Nanobody mutations against Listeria Lmo2424

The nanobody in this study covers a surface of the Listeria protein Lmo2424 where β-strands meet helices and loops, and where hydrophobic side chains lie among acidic ones. Everything said here about structures and binding comes from computational prediction, not from measurement.

Target sequence, possibly one domain of the protein: MRTAQKKGEDFVVFFFTPMCGSCQIASRLVDVVIEADGIQTEVAKVNLNYVPDIAQSLEITSVPALVKFKNGQPADLSYQLHDATAIFEFLYSE

Starting nanobody: DVQLQASGGGSVQAGGSLRLSCVASQNLSRFPLLGWYRQVPGSQRERVALILAGYTDYAGSVEGRFTISRDNAKNSIYLQMNNLKPEDSAVYYCRAEGRRAYWGQGTQVTVSS

Backbone model:
């Protein structure tokens, strides 16, 4: 039972599948943004095929996807990962 | 960096139970993805159970028998393994992942028929 659990920290998750060309591109762009700006927030890359229950719970309908977590809860989701600027704005905007 | 120390392995008869523990040197709540993997010699490590924030996911072969949990006060994650089968025999590794992945050293589980 986790109803009384303390709030978690903020982090970001990048969802992909191995046979996804746009995921490979987005993954490299995520790396570029993270390395260029020295962000402190943890970012994990998760193969969606290994987490079908999590994918359903988060309502992930497409890859690549970025999900922001605030206080251990999903707070924002983006599929607009076509360039470094879009990714930067998602990670650092509000 | 984080160091992970896995423990709780051992030998047990089929049908038995074991509880694995993994203690971290740093606050585990900073990591988006925590989990347990296992490996039989000559095979790749396979996913057993994952926690992503408050969400869990299990490999089909262990669903209903294994439960992953965490205790932030003890900076630990656990794997409760019930109704163990010989097929569950492996070295079990805990993992914490953010920008980098960190692995525990492994703990051997041996299930005899």
């Amino acid at each position: 039972m986790r109803t009384a659990q303390k709030k978690g920290e903020d982090f970001v998750v990048f969802f992909f599948t191995p046979m996804c060309g746009s995921c490979q591109i987005a993954s490299r762009l995520v790396d570029v943004v993270i390395e260029a700006d020295g962000i402190q927030t943890e970012v994990a890359k998760v193969n969606l095929n290994y987490v079908p229950d999590i994918a359903q719970s988060l309502e992930i309908t497409s890859v690549p996807a970025l999900v922001k977590f605030k206080n251990g809860q999903p707070a924002d989701l983006s599929y607009q990962l076509h360039d470094a600027t879009a990714i930067f704005e998602f990670l650092y905007s509000e | 960096d984080v160091q992970l120390q896995a423990s709780g392995g051992g030998s047990v008869q089929a049908g038995g139970s074991l509880r694995l523990s993994c203690v971290a040197s740093q606050n585990l709540s900073r990591f988006p993805l925590l989990g347990w993997y296992r490996q039989v010699p000559g095979s790749q490590r396979e996913r057993v159970a994952l926690i992503l924030a408050g969400y869990t996911d299990y490999a089909g072969s262990v669903e209903g028998r294994f439960t992953i949990s965490r205790d932030n006060a003890k900076n630990s994650i656990y794997l409760q393994m019930n109704n163990l089968k010989p097929e569950d025999s492996a070295v079990y590794y805990c993992r914490a992942e953010g920008r980098r992945a960190y692995w525990g050293q492994g703990t051997q589980v041996t299930v005899s028929s």

Residues are numbered sequentially along each chain, not by an antibody scheme. Target residues are marked as such, and all others belong to the nanobody. Of its binding loops, CDR1 starts against target Phe11 and Glu42, CDR2 against target Ile54 and Phe69, and CDR3 along target Ile39 to Val43. Each mutant is made from and compared with the reference, the best design so far.

1. Q: What does glutamate in place of Asp57 do in CDR2? A: The mutant is predicted to bind much more tightly and becomes the reference. Like aspartate, Glu57 rests against target Val51, Asp53 and Ile54 and hydrogen-bonds to the backbone of the last two, but it also reaches target Pro52. Arg30 gains a backbone hydrogen bond with target Gly8, while Arg47 loses its bond to target Tyr50. The extra methylene may position the carboxylate better, despite the like charge of target Asp53.

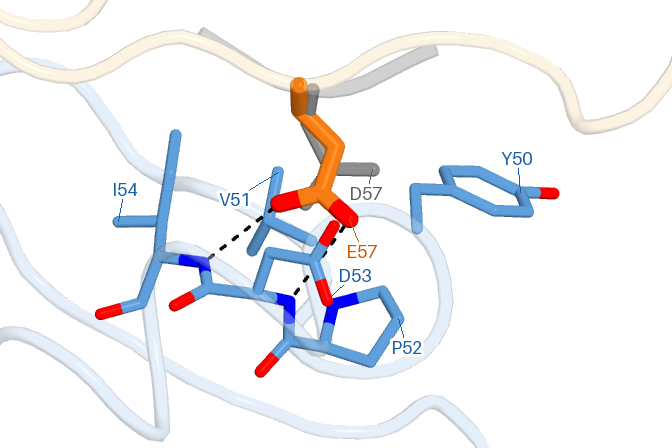
Glutamate (orange) in place of Asp57 (gray), with target Tyr50 to Ile54 (blue). These views use one predicted model apiece and draw its polar contacts as dashes; the text counts only contacts that most of the models share.

2. Q: What follows from lysine in place of Ser29, isoleucine in place of Leu52 and phenylalanine in place of Tyr55? A: The modelled interaction gets weaker, and the reference stays. Position 29 loses its hydrogen bond to target Gly8. Position 52 trades target Val13, Phe15, Ile54 and Phe69 for target Val46, and the ring at 55 leaves target Leu58 and Pro74. Thinner hydrophobic packing may be responsible, though no single mutation can be blamed.

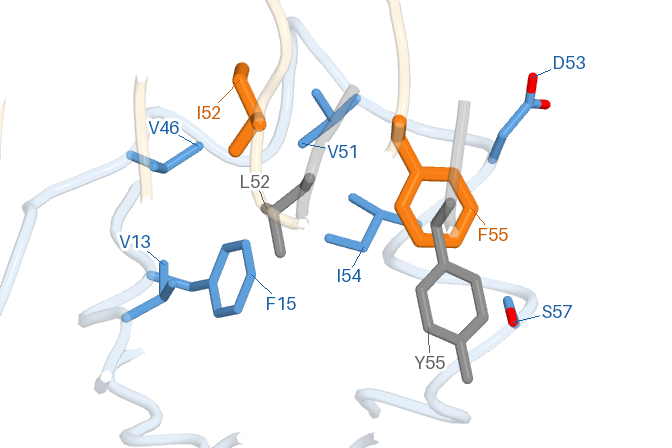
Phenylalanine in place of Tyr55 and isoleucine in place of Leu52, with target Val13, Phe15, Val46, Ile54 and Ser57.

3. Q: How does tyrosine in place of Phe31 fare in CDR1? A: It is computed to be highly unfavorable and is dropped. Phe31 only grazes target Phe11 and Glu42, and tyrosine makes no lasting contact. Ser29, Leu52 and Ala53 lose contact with target Glu9, Phe15 and Phe11, respectively, so the added hydroxyl may disturb how the loops sit.

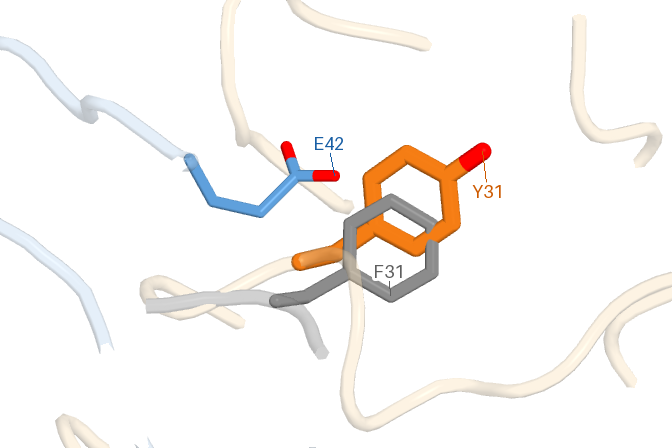
Tyrosine in place of Phe31, with target Glu42.

4. Q: What about isoleucine in place of both Leu28 and Leu52, with lysine in place of Thr56? A: This set is predicted to stabilize the complex and is carried forward. Ile52 retains target Phe15, Ile54 and Phe69 but gives up target Val13. Position 28 still has no steady partner, and position 56 still only brushes target Asp53 and Ile54. Target Glu9 gains a backbone hydrogen bond with Ser29 and a salt bridge with Arg70, while Arg30 loses its bond to target Gly8. The benefit may be indirect and cannot be assigned to one mutation.

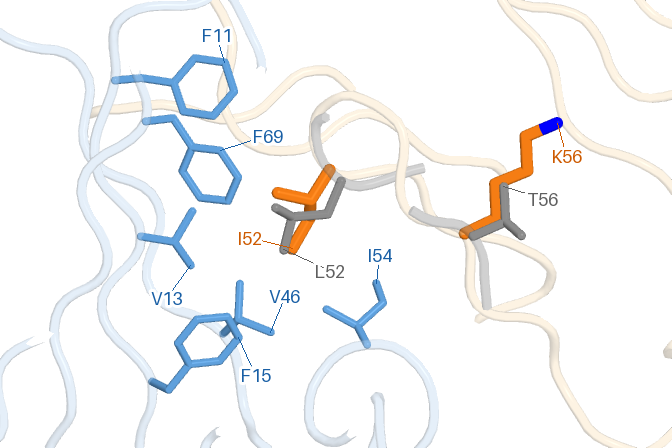
Isoleucine in place of Leu52 and lysine in place of Thr56, with target Val13, Phe15, Ile54 and Phe69.

5. Q: What does phenylalanine in place of Tyr55 do alone? A: It is predicted to destabilize the complex greatly, so the reference stands. Without its hydroxyl, the ring keeps target Ile54 and Ser57 but loses target Leu58, Phe69 and Pro74. Ile52 also parts from target Phe69, and Ala53 from target Gly72, suggesting that in this background CDR2 slips off part of the hydrophobic patch.

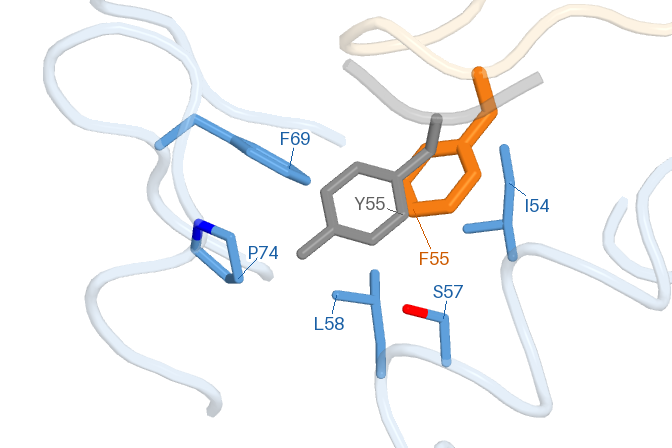
Phenylalanine in place of Tyr55, with target Ile54, Ser57, Leu58, Phe69 and Pro74.

6. Q: What comes of tyrosine in place of Phe31, phenylalanine in place of Pro32 and alanine in place of Arg99? A: The mutant is predicted to bind far more weakly and is discarded. In the reference, Pro32 nestles against target Phe11 and Glu42 to Ala44, while Arg99 hydrogen-bonds to the backbone of target Ile34 and Thr41. The mutant cannot be placed reliably. Alanine cannot make those side-chain bonds and phenylalanine may be too bulky, but their effects are not separated from that of Tyr31.

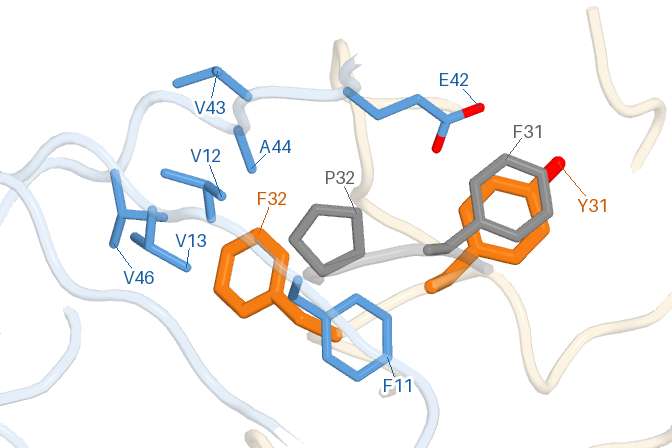
Phenylalanine in place of Pro32 and tyrosine in place of Phe31, with target Phe11 to Val13 and Glu42 to Ala44.

7. Q: How do methionine in place of both Pro32 and Leu50 and serine in place of Glu57 fare? A: The modelled interaction gets much weaker, and none is kept. No dependable binding arrangement emerges. Leu50 only skims target Val51, so losing the proline's fit or the glutamate's bonds to the target backbone seems a likelier cause.

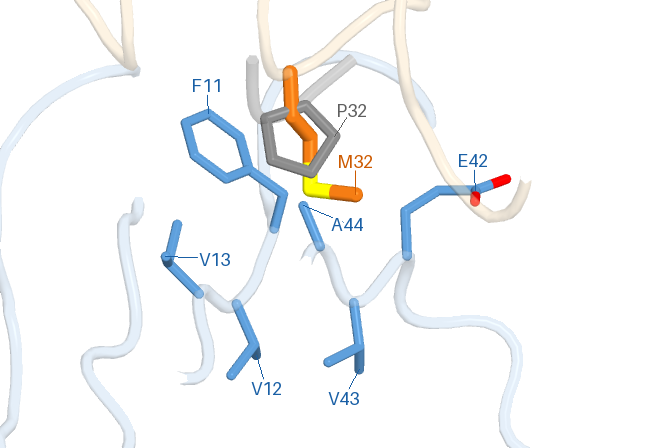
Methionine in place of Pro32, with target Phe11 to Val13 and Glu42 to Ala44.

8. Q: What does lysine in place of Ser29 do alone? A: It is computed to be strongly unfavorable, leaving the reference unchanged. Lysine still lies against target Gly8 and Glu9, but the backbone hydrogen bond with the latter disappears. CDR2 also loses contacts with target Phe69, Gly72 and Pro74, so here a CDR1 mutation seems to affect the seating of another loop.

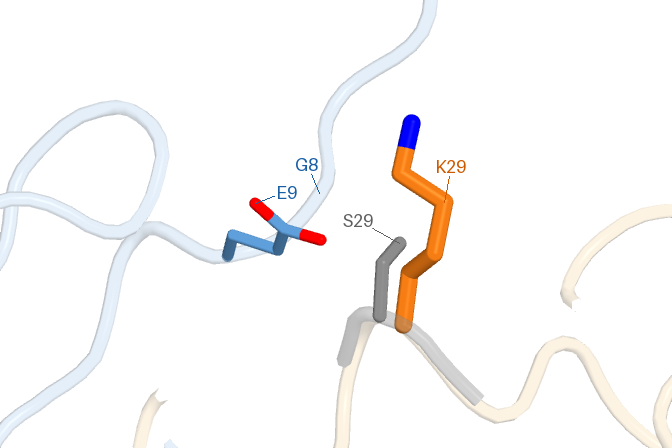
Lysine in place of Ser29, with target Gly8 and Glu9.

9. Q: What is the effect of isoleucine in place of Glu97 in CDR3? A: It is predicted to destabilize the complex severely and is set aside. Glu97 lightly touches target Ala44 and Lys45, whereas isoleucine meets target Tyr50 with the nanobody docked differently. An acid near target Lys45 may help orient the nanobody, although so faint a contact explains little.

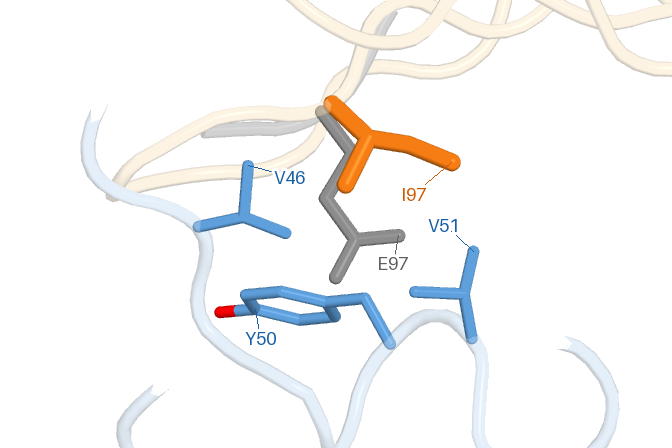
Isoleucine in place of Glu97, with target Val46, Tyr50 and Val51 and the reference laid onto the mutant's pose.

10. Q: What happens with lysine in place of Ser29, isoleucine in place of Phe31 and phenylalanine in place of Tyr55? A: The mutant is predicted to bind more tightly and becomes the reference. Phe55 now keeps all of tyrosine's partners, target Ile54, Ser57, Leu58, Phe69 and Pro74, and Ile52 gains target Phe11. Lys29 touches target Glu9 without serine's backbone bond, and the salt bridges from Arg30 to target Glu42 and from Arg70 to target Glu9 vanish. Lys29 and Phe55 are each unfavorable alone, so context clearly matters. Ile31 may let the loops settle differently, but it is never tested alone and, like Phe31, only grazes target Phe11.

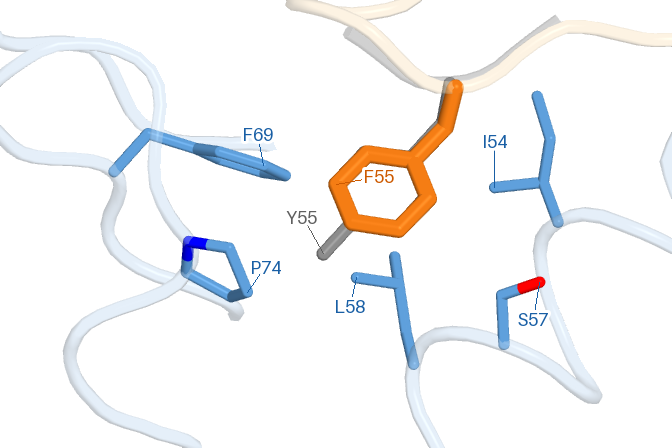
Phenylalanine in place of Tyr55, with target Ile54, Ser57, Leu58, Phe69 and Pro74.

11. Q: What about leucine in place of Pro32, phenylalanine in place of Glu97 and serine in place of Gly98? A: The combination is computed to be very unfavorable and is dropped. All three original residues lie at target Ala44, the proline closely and the others loosely. Larger side chains may crowd this strand, but the mutant's position is too uncertain to show it.

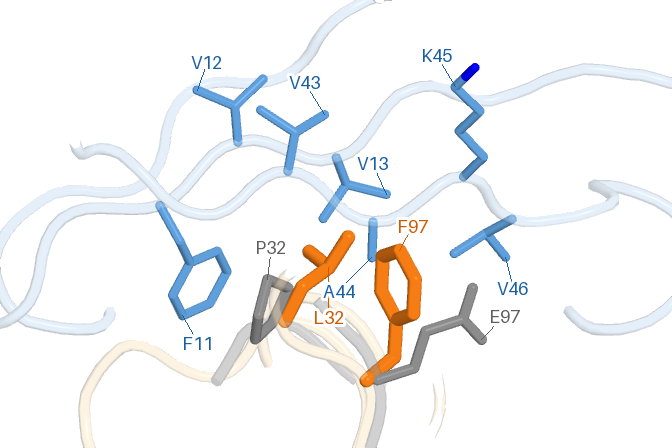
Leucine in place of Pro32 and phenylalanine in place of Glu97, laid onto the reference pose, with target Phe11 and Val43 to Val46.

12. Q: How does valine in place of Phe55 fare? A: The modelled interaction gets far weaker, so Phe55 stays. The ring spans the patch from target Ile54 to target Phe69 and Pro74, whereas the valine mutant finds no clear placement. Valine is hydrophobic too, but probably too short to bridge this surface.

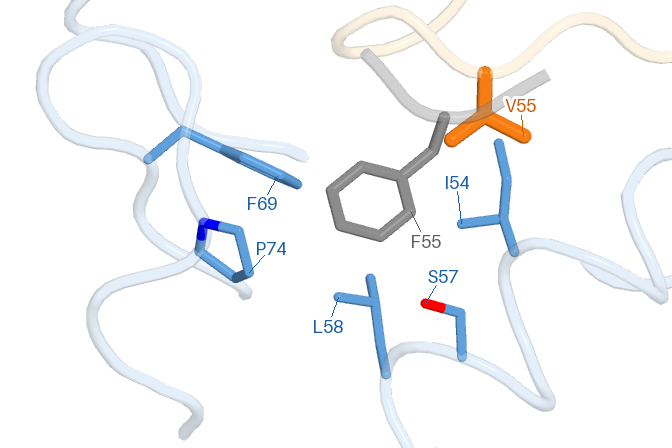
Valine in place of Phe55, with target Ile54, Ser57, Leu58, Phe69 and Pro74.

13. Q: What follows from tyrosine in place of Arg30 and phenylalanine in place of both Lys56 and Arg99? A: The mutant is predicted to bind much more weakly and is not kept. Its docking is uncertain. Arg30 and Lys56 hardly engage the target in the reference, while Arg99 hydrogen-bonds to the backbone of target Ile34, Ile39 and Thr41. A phenyl ring cannot donate these bonds, making position 99 the likeliest, though unproven, cause.

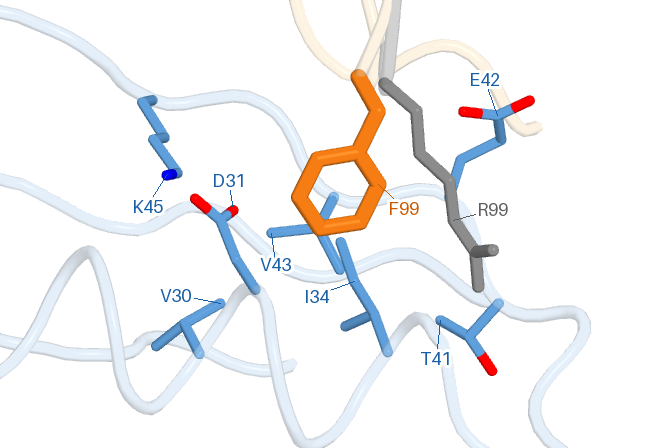
Phenylalanine in place of Arg99, laid onto the reference pose, with target Ile34 and Thr41 to Val43.

14. Q: What does arginine in place of Pro32 do? A: It is predicted to destabilize the complex greatly, and proline remains. The compact ring fits against target Phe11, Glu42, Val43 and Ala44, while arginine yields no trustworthy arrangement. A long, charged side chain probably suits this spot poorly, even with target Glu42 nearby, and proline's rigidity may also shape CDR1.

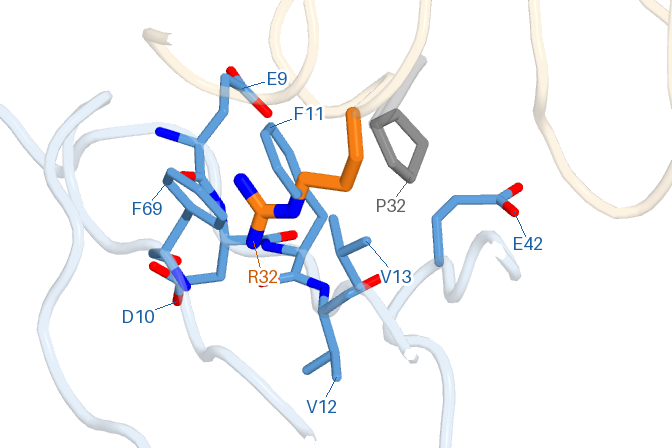
Arginine in place of Pro32, laid onto the reference pose, with target Glu9 to Val13 and Glu42.

15. Q: What comes of methionine in place of Leu33, leucine in place of Ile52 and glutamate in place of Gly98? A: The modelled interaction gets much weaker, and the reference holds. Ile52 rests on target Phe11, Ile54 and Phe69, and Leu33 and Gly98 skim the strand around target Ala44. The mutant's contacts cannot be established. Earlier references accommodate Leu52, so crowding or repulsion between Glu98 and target Glu42 is a plausible guess.

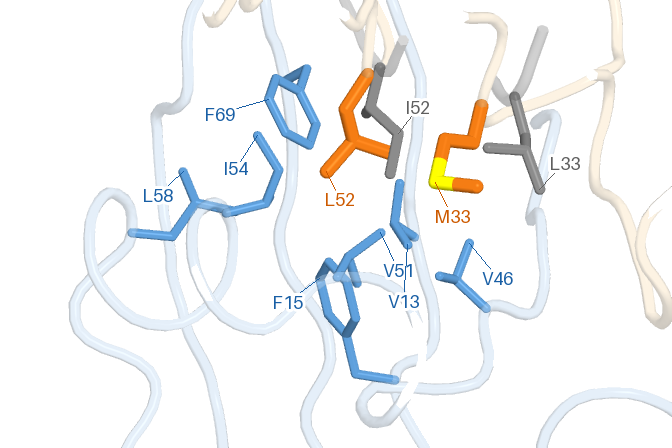
Leucine in place of Ile52 and methionine in place of Leu33, with target Val13, Phe15, Val46, Ile54 and Phe69.

16. Q: How do alanine in place of Pro32, phenylalanine in place of Gly98 and lysine in place of Arg99 fare? A: They are computed to be highly unfavorable together and are discarded. All three positions face target Glu42 and Val43 in the reference, and the mutant has no well-defined placement. Lysine keeps the charge but lacks arginine's spread of hydrogen-bond donors, alanine lacks proline's constraint, and phenylalanine adds bulk. Any of these could contribute.

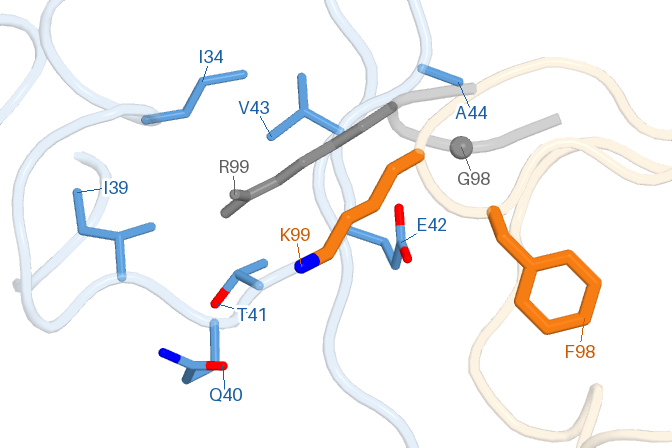
Lysine in place of Arg99 and phenylalanine in place of Gly98, laid onto the reference pose, with target Ile34 and Ile39 to Ala44.

17. Q: What happens with methionine in place of Ala53, tryptophan in place of Phe55 and serine in place of Glu57? A: The mutant is predicted to bind far more weakly, and the reference is unchanged. Ala53 and Phe55 both lie against target Phe69, where larger groups may not fit, and serine probably cannot reach the backbone of target Asp53 and Ile54. Without a reliable structure for the mutant, these remain conjectures.

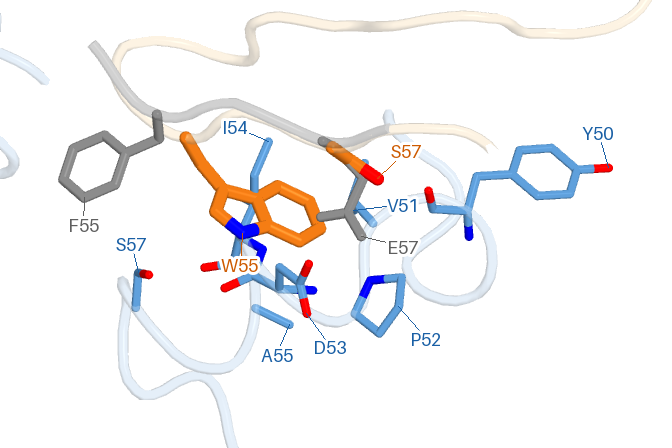
Tryptophan in place of Phe55 and serine in place of Glu57, laid onto the reference pose, with target Tyr50 to Ala55 and Ser57.

The best design overall is mutant 10, which includes the mutations of mutants 1 and 4 and is predicted, with a confidently modelled interface, to bind much more tightly than the start. Its new residues are Ile28, Lys29, Ile31, Ile52, Phe55, Lys56 and Glu57.

Final nanobody: DVQLQASGGGSVQAGGSLRLSCVASQNIKRIPLLGWYRQVPGSQRERVALIIAGFKEYAGSVEGRFTISRDNAKNSIYLQMNNLKPEDSAVYYCRAEGRRAYWGQGTQVTVSS

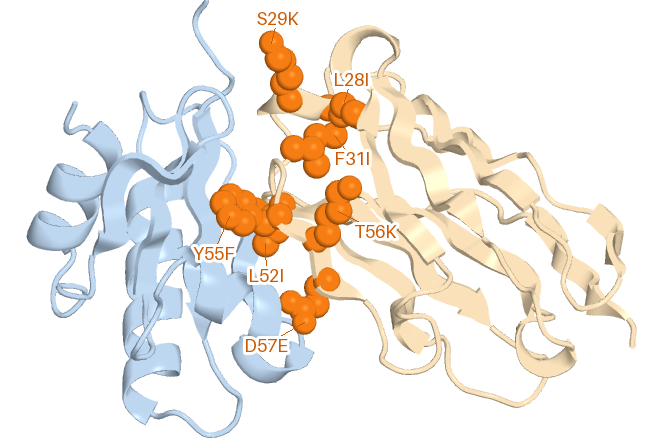
The final complex, with the target pale blue, the nanobody pale orange and side chains that differ from the start as orange spheres.

The predictions favor a binder that combines hydrophobic packing with hydrogen bonds to the target's backbone. In CDR2 they favor glutamate at 57, the only gain traced to a single mutation, for bonding to target Asp53 and Ile54. They also favor a branched aliphatic residue at 52 and a six-membered aromatic ring at 55 over target Ile54 and Phe69, with the choice of tyrosine or phenylalanine depending on CDR1. Along the strand at target Val43 they favor compact proline at 32 and arginine at 99, although that arginine is only ever replaced alongside other mutations.

The predictions argue against valine at 55, tyrosine at 31, isoleucine at 97 and replacing Pro32 and, less certainly, against serine at 57 or added bulk at 53 and 98. The salt bridges to target Glu9 and Glu42 appear dispensable, and a mutation that is computed to be unfavorable alone can still belong to a favorable combination.